# Side-chain swaps in a minibinder against an acetyltransferase

The target was 2,3,4,5-tetrahydropyridine-2,6-dicarboxylate N-acetyltransferase from Actinomycetes.

Target sequence: MTSSDAQIISVPTYGTPVVDDSCYIAPGGRLAGDVTLHANVGIWFNAVLRGDYEPIVIGEGSNIQDNVSGHVDTGYPLTLGKNVSVGHNAVIHGCTVEDDCLIGMHATVMNGAVIGKGSLVAAGALVLEGTIVPPGSLVAGVPAKVRRELTPEEQEAVRQNAANYRKRLEIYKAEATA

Starting binder sequence: GEDYSDEEVRRIISDNPVIRGMFRIFVDIYYGDPDNLTEEEFLEYARIFIDLAERRGGFDYLFFALF

Modelled complex:
Amino acid sequence: MTSSDAQIISVPTYGTPVVDDSCYIAPGGRLAGDVTLHANVGIWFNAVLRGDYEPIVIGEGSNIQDNVSGHVDTGYPLTLGKNVSVGHNAVIHGCTVEDDCLIGMHATVMNGAVIGKGSLVAAGALVLEGTIVPPGSLVAGVPAKVRRELTPEEQEAVRQNAANYRKRLEIYKAEATA
Amino acid sequence: GEDYSDEEVRRIISDNPVIRGMFRIFVDIYYGDPDNLTEEEFLEYARIFIDLAERRGGFDYLFFALF
């Protein structure tokens, strides 16, 4: 479901975004160029994904929250795994975010960074270029450092955020269809 | 906010593993080391956490606001 106020933009040379029919794109959402959204992805209000040098791929069940900016650089595609949450006003730039991660609101993840499966990047953190975060990590600060390993219960709490956004996605899709 | 007894606060935090995990992350981010809380610190931070959740419509919505 693409809201009437959302934009899917073809960029010569880089292509047209490919959006699974199950996705929701909220008002103000913008996708440009080489962007692929897999099943049940939510692009929330005013989020922008621009794939005009390298591809952007957003895995199934992931949510890109309000005012998120996603961009790439030559040699630095943007790839999110399954059930990734990207918090309000975050910047995800030329990085890899593996399954089940939560990128906290207003955090920045820079080119070449890899956020390992099941990790939490705390609100406002700055993950510098090329940073490799092991799976199940808590990452915080400016510049961001791996603080510790998350416990199994903490990792489950992180996964719950994507599950909650999955429920909210169905609510907003139903409202838009009515 | 609600006026929960200390026992009620402990139950709210302890009975649901997802809420326990959220609380530990909340403590670590905002106050520090969740493994070295005094009983007084635990209750203080837990009351703040519960109040935040209640103001936002429950724990299901808490991550929308805090992380």
């Amino acid at each position: 479901m693409t809201s009437s106020d959302a934009q899917i933009i073809s960029v010569p040379t880089y292509g047209t975004p490919v959006v699974d029919d199950s996705c929701y794109i909220a008002p103000g959402g913008r996708l440009a160029g080489d962007v692929t959204l897999h099943a049940n992805v939510g692009i929330w209000f005013n989020a922008v994904l621009r794939g005009d040098y390298e591809p952007i791929v957003i895995g199934e069940g992931s949510n890109i929250q309000d005012n998120v900016s996603g961009h790439v650089d030559t040699g630095y595609p943007l790839t999110l795994g399954k059930n990734v949450s990207v918090g309000h006003n975050a910047v995800i730039h030329g990085c890899t975010v593996e399954d089940d991660c939560l990128i906290g609101m207003h955090a920045t993840v820079m080119n070449g960074a890899v956020i390992g499966k099941g990790s939490l990047v705390a609100a406002g953190a700055l993950v510098l270029e090329g940073t490799i975060v092991p799976p199940g990590s808590l990452v915080a600060g400016v510049p961001a450092k791996v603080r510790r390993e998350l416990t199994p219960e903490e990792q489950e709490a992180v996964r719950q955020n994507a599950a909650n956004y999955r429920k909210r996605l169905e609510i907003y899709k139903a409202e838009a269809t009515a | 906010g609600e006026d929960y007894s200390d026992e009620e606060v402990r139950r709210i935090i302890s009975d649901n593993p997802v809420i326990r995990g959220m609380f530990r992350i909340f403590v670590d981010i905002y106050y520090g080391d969740p493994d070295n809380l005094t009983e007084e610190e635990f209750l203080e931070y837990a009351r703040i956490f519960i109040d935040l959740a209640e103001r936002r419509g429950g724990f299901d919505y808490l991550f929308f606001a805090l992380f």

All structures and binding effects described here were computed, and experiments would be needed to confirm them.

## Round 1: V18A

The swap V18A, in the binder's second helix, was predicted to destabilize the complex. Valine had rested against target A157 and Q160, whereas the alanine variant could not be placed reliably. The smaller side chain may have given too little support in this setting, and the starting sequence remained the working design.

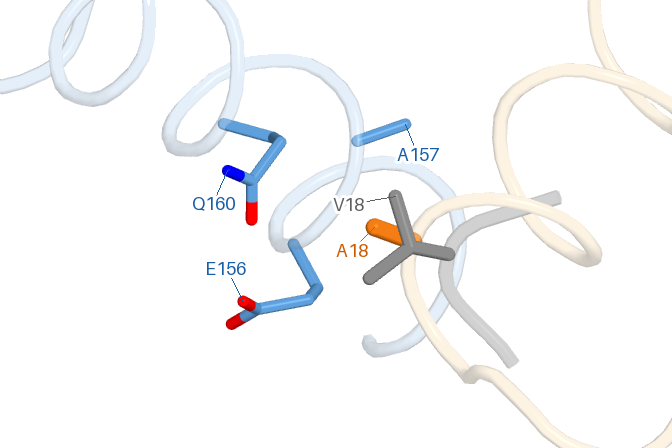
V18A is shown near target E156, A157 and Q160, with the old side chain gray, the new one orange and target residues blue. Dashes in these pictures mark polar contacts in a single prediction; the description keeps to bonds found in a majority of the models.

## Round 2: F63M

F63M, in the fourth helix, was predicted to be neutral and was not kept. Phenylalanine had touched target A157 and N161. Methionine retained only N161, while binder F64 gained contact with target R168, so the ring at position 63 appeared dispensable.

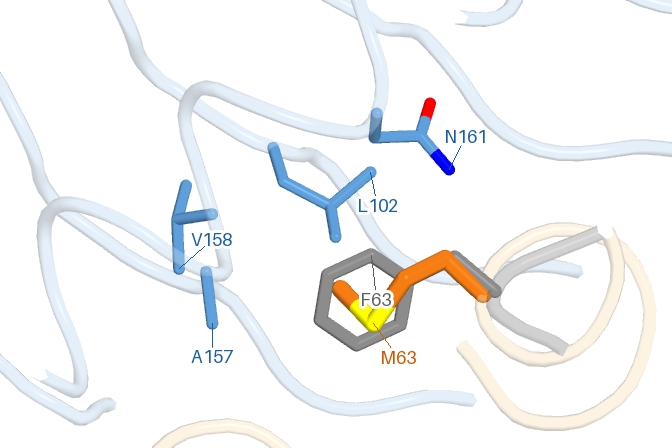
F63M is shown with target L102, A157, V158 and N161.

## Round 3: V18K

With V18K, predicted affinity was lower, and valine stayed. No dependable binding arrangement emerged, but a long, charged lysine plausibly made a poor substitute for compact packing against target A157 and Q160.

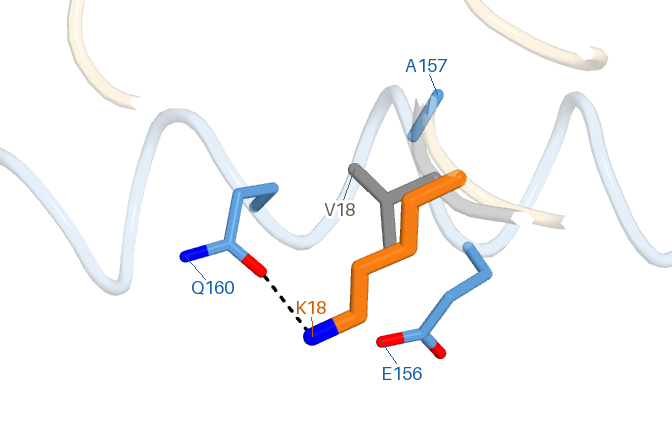
V18K is shown beside target E156, A157 and Q160.

## Round 4: I25A, D28E, I29V and A65M

Together, I25A, D28E, I29V and A65M came out far behind in the prediction and were dropped. On the binder's second helix, I25 had packed against target L120 and E154, D28 had formed salt bridges with target R147 and R148, and I29 had met target A122. Binder A65, in the fourth helix, had only grazed target M105. The variant's placement was uncertain, and although reduced nonpolar packing was a possible cause, no single swap could be blamed.

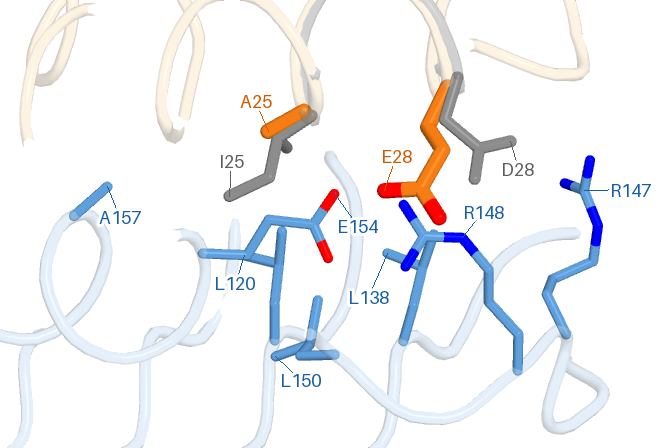
D28E and I25A are overlaid on the earlier design's pose, near target L120, L138, R147, R148 and E154.

## Round 5: V18A, R20K, I25L and F64D

The combination of V18A, R20K, I25L and F64D was predicted to boost binding greatly and became the working design. Binder F64 had lain against target N164 and Y165. Aspartate kept contact with Y165, added a hydrogen bond to it and formed a salt bridge with target R168, a natural partner for a carboxylate.

On the second helix, A18 met target E156 and Q160 in place of A157 and Q160. Binder K20 touched target E153 without arginine's salt bridge, and binder L25 preserved the packing against target L120 and E154. The new polar contacts at position 64 offered an attractive explanation, but that swap was not tested alone. V18A, unfavorable by itself, had either been outweighed or behaved differently in this company.

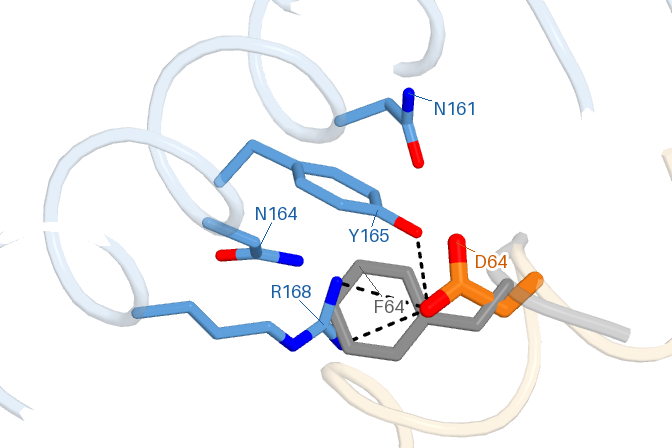
F64D is shown with target N161, N164, Y165 and R168.

## Round 6: I29R

I29R, in the second helix, was predicted to be beneficial and was carried forward. By this stage isoleucine had no consistent target contact, and arginine merely brushed target A123, so the contacts explained little. Replacing a beta-branched residue may have favored the helix.

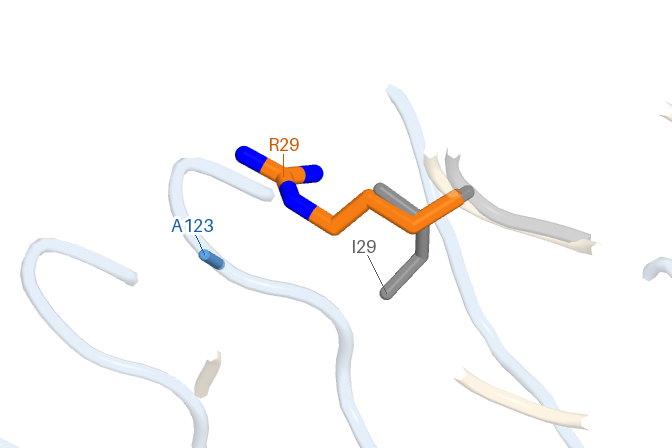
I29R is shown near target A123.

## Round 7: D28H

D28H was predicted to diminish binding sharply, so aspartate stayed. Histidine leaned on target L138 but lost the salt bridge to target R148, and a new bridge between binder D60 and target K167 apparently did not compensate. This suggested that negative charge mattered more than packing at position 28.

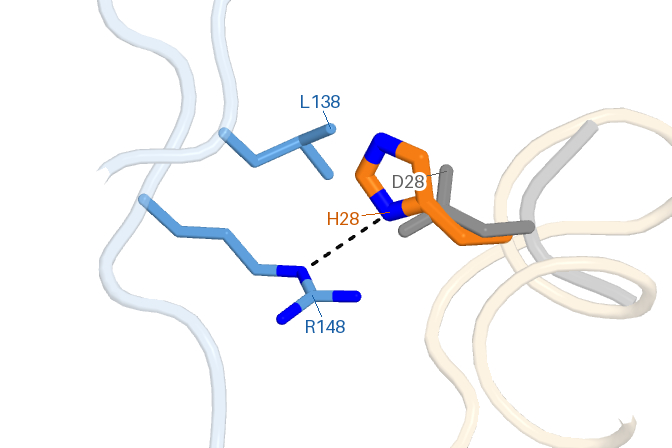
D28H is shown with target L138 and R148.

## Round 8: I48E

Predicted affinity was essentially unchanged by I48E, which was not adopted. Neither residue at this third-helix position made lasting contact with the target. Binder F67 gained packing against target L102 and L120, without evident benefit.

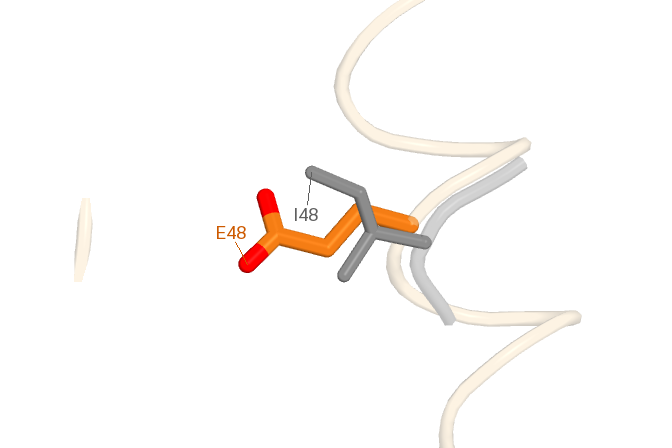
I48E is shown with no target residue close enough to be drawn.

## Round 9: M22V, D28Y, D60Q and A65M

The set M22V, D28Y, D60Q and A65M was predicted to be strongly deleterious and was discarded. No trustworthy model of the complex resulted. Binder M22 and A65 had only skimmed the target, whereas binder D28 had paired with target R148 and binder D60 had made a backbone hydrogen bond to target N164. Losing the aspartates was a plausible cause, though the effects could not be separated.

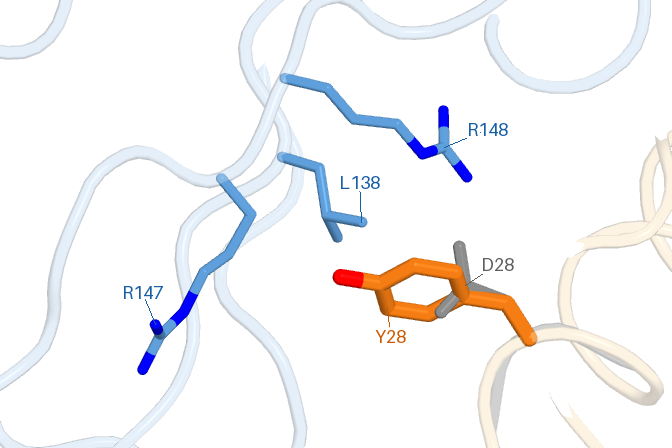
D28Y is shown with target L138, R147 and R148.

## Round 10: D60Q

On its own, D60Q came out far behind in the prediction and was rejected. In the fourth helix, glutamine lay against target Q160 and N164 without the earlier backbone hydrogen bond. Binder D64 gained a hydrogen bond to target N164 but lost its packing on target Y165. Aspartate's charge or shorter reach may have helped seat this helix, although the contacts did not settle the cause.

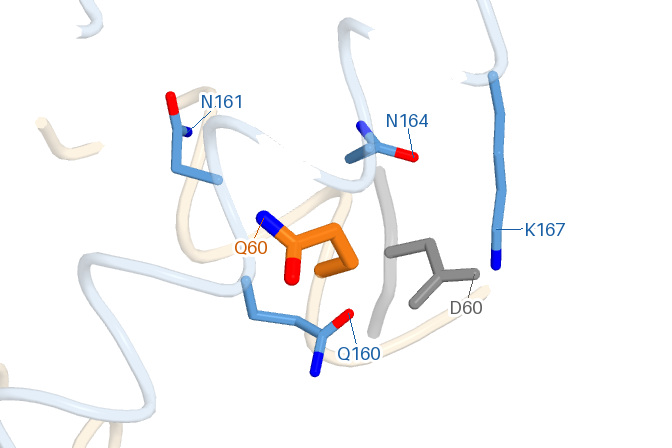
D60Q is shown with target Q160, N161, N164 and K167.

## Round 11: P17H, G21H, P34D and D64L

Predicted affinity was much lower with P17H, G21H, P34D and D64L, and none was retained. Binder P17 and G21, in the second helix, had lightly touched the target around E153, and the binder's loop residue P34 had grazed target R148. The variant had no reliable placement. Leucine could not reproduce the salt bridge from binder D64 to target R168, and histidine may have crowded glycine's site, but neither effect was isolated.

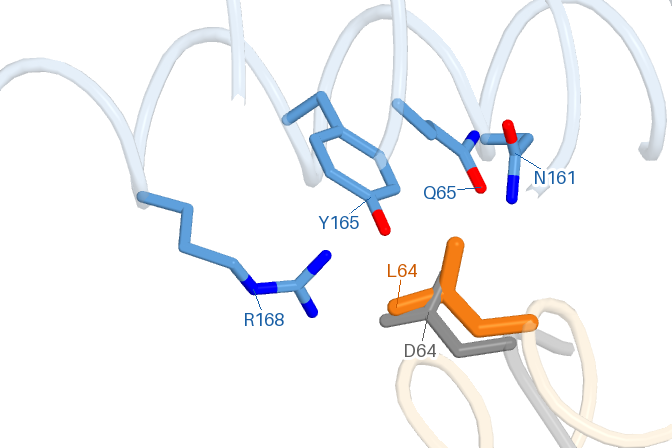
D64L is overlaid on the earlier design's pose, with target Q65, N161, Y165 and R168.

## Round 12: A18V, L25R, D28N and D64S

A18V, L25R, D28N and D64S were jointly predicted to destabilize the complex severely, so the working design stood. The swaps restored valine near target Q160, put a charge where leucine had met target L120, and removed the acidic partners of target R148 and R168. Several of these changes could have contributed, and the model was too uncertain to show new contacts.

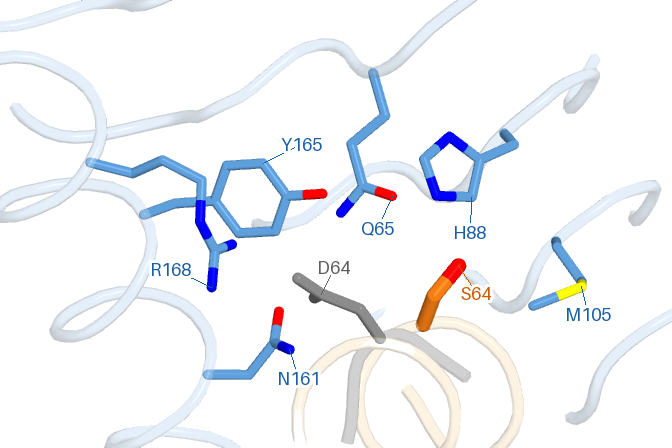
D64S is overlaid on the earlier design's pose, near target residues including N161, Y165 and R168.

## Round 13: F63S

F63S came out about level in the prediction and was not taken up. Phenylalanine's packing against target L102, A157 and N161 gave way to a hydrogen bond from serine to N161. Binder M22 gained contact with target A157, and binder F67 with target L102 and L120, perhaps making up for the missing ring.

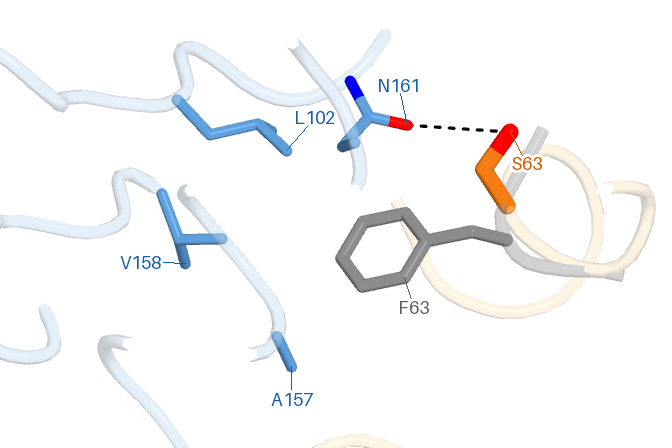
F63S is shown with target L102, A157, V158 and N161.

## Round 14: L25K

L25K was predicted to be highly deleterious, and leucine remained. It had nestled against target L120 and E154, whereas the lysine variant found no convincing fit. Although lysine might have paired with target E154, the cost of partly burying a charge probably dominated.

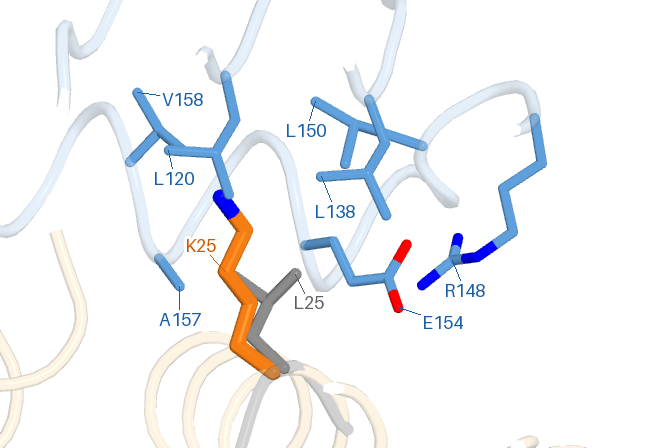
L25K is overlaid on the earlier design's pose, near target residues including L120, L138, R148 and E154.

## Round 15: R29M

R29M was predicted to be neutral, so arginine stayed. Its faint contact with target A123 disappeared, and methionine made no steady replacement. The earlier gain at this position therefore seemed to owe more to removing isoleucine than to adding a positive charge.

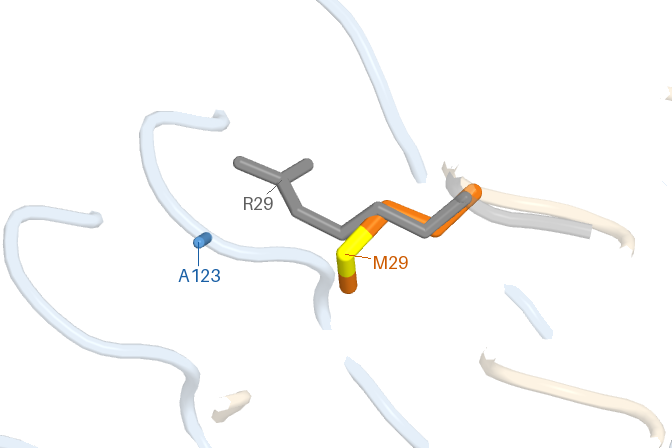
R29M is shown near target A123.

## Round 16: M22L

M22L, in the second helix, was predicted to stabilize the complex and entered the working design. Both side chains only brushed target A157. Elsewhere, binder F67 gained packing against target L102 and L120, binder F63 exchanged target L102 for Q160, and binder D60 lost its contacts with target N164. Leucine may have acted indirectly by adjusting how the binder's helices sat together.

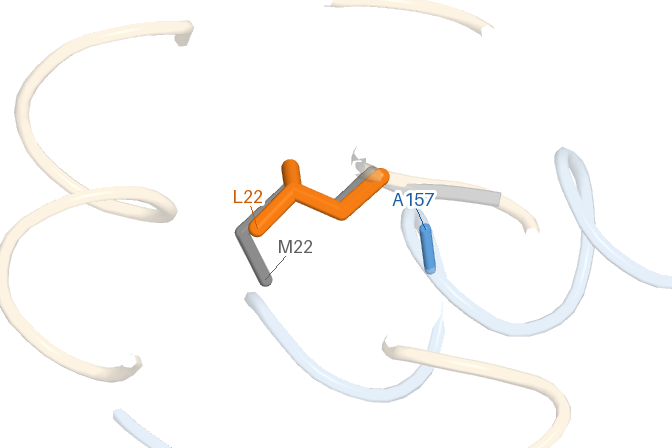
M22L is shown near target A157.

## The resulting design

The best design carried V18A, R20K, M22L, I25L, I29R and F64D. It came out far ahead of the starting binder in the prediction, with a confidently modelled interface.

Final binder sequence: GEDYSDEEVRRIISDNPAIKGLFRLFVDRYYGDPDNLTEEEFLEYARIFIDLAERRGGFDYLFDALF

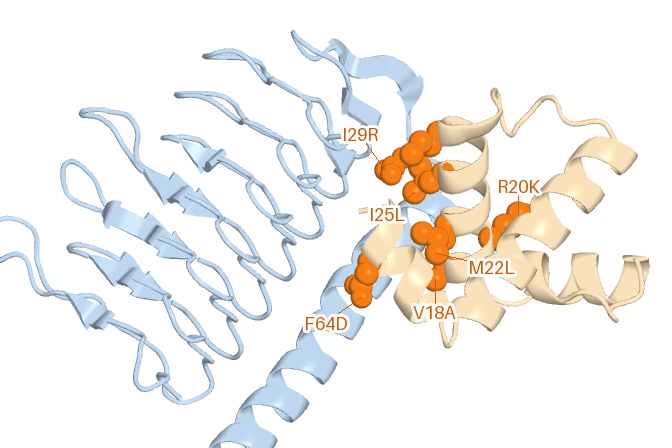
The whole final complex is shown with the target pale blue, the binder pale orange and side chains that differ from the start as orange spheres.

## What the predictions favored

On the binder's second helix, the predictions favored a sizeable aliphatic residue at position 25 against target L120 and aspartate at 28 opposite target R148. Binder P17, A18, K20 and R24 lined the target helix from E153 to Q160, with R24 bridging to target E154. Leucine was preferred at binder position 22, and arginine or methionine at 29, despite little direct contact.

Toward the binder's C-terminus, the favored design paired aspartate at 64 with target R168. Binder F67 packed against target L102, L120, A157 and N161 and made a backbone hydrogen bond to target M105. Position 63 tolerated methionine or serine, while position 60 favored aspartate over glutamine, even though its bond to target N164 proved dispensable.

The clearest swaps to avoid were L25K, D28H and D60Q, followed by V18K. Removing the acid at 64 also looked risky, though it was tested only alongside other swaps. Overall, the predictions favored nonpolar packing around target L102 and L120, flanked by carboxylates facing the target's arginines.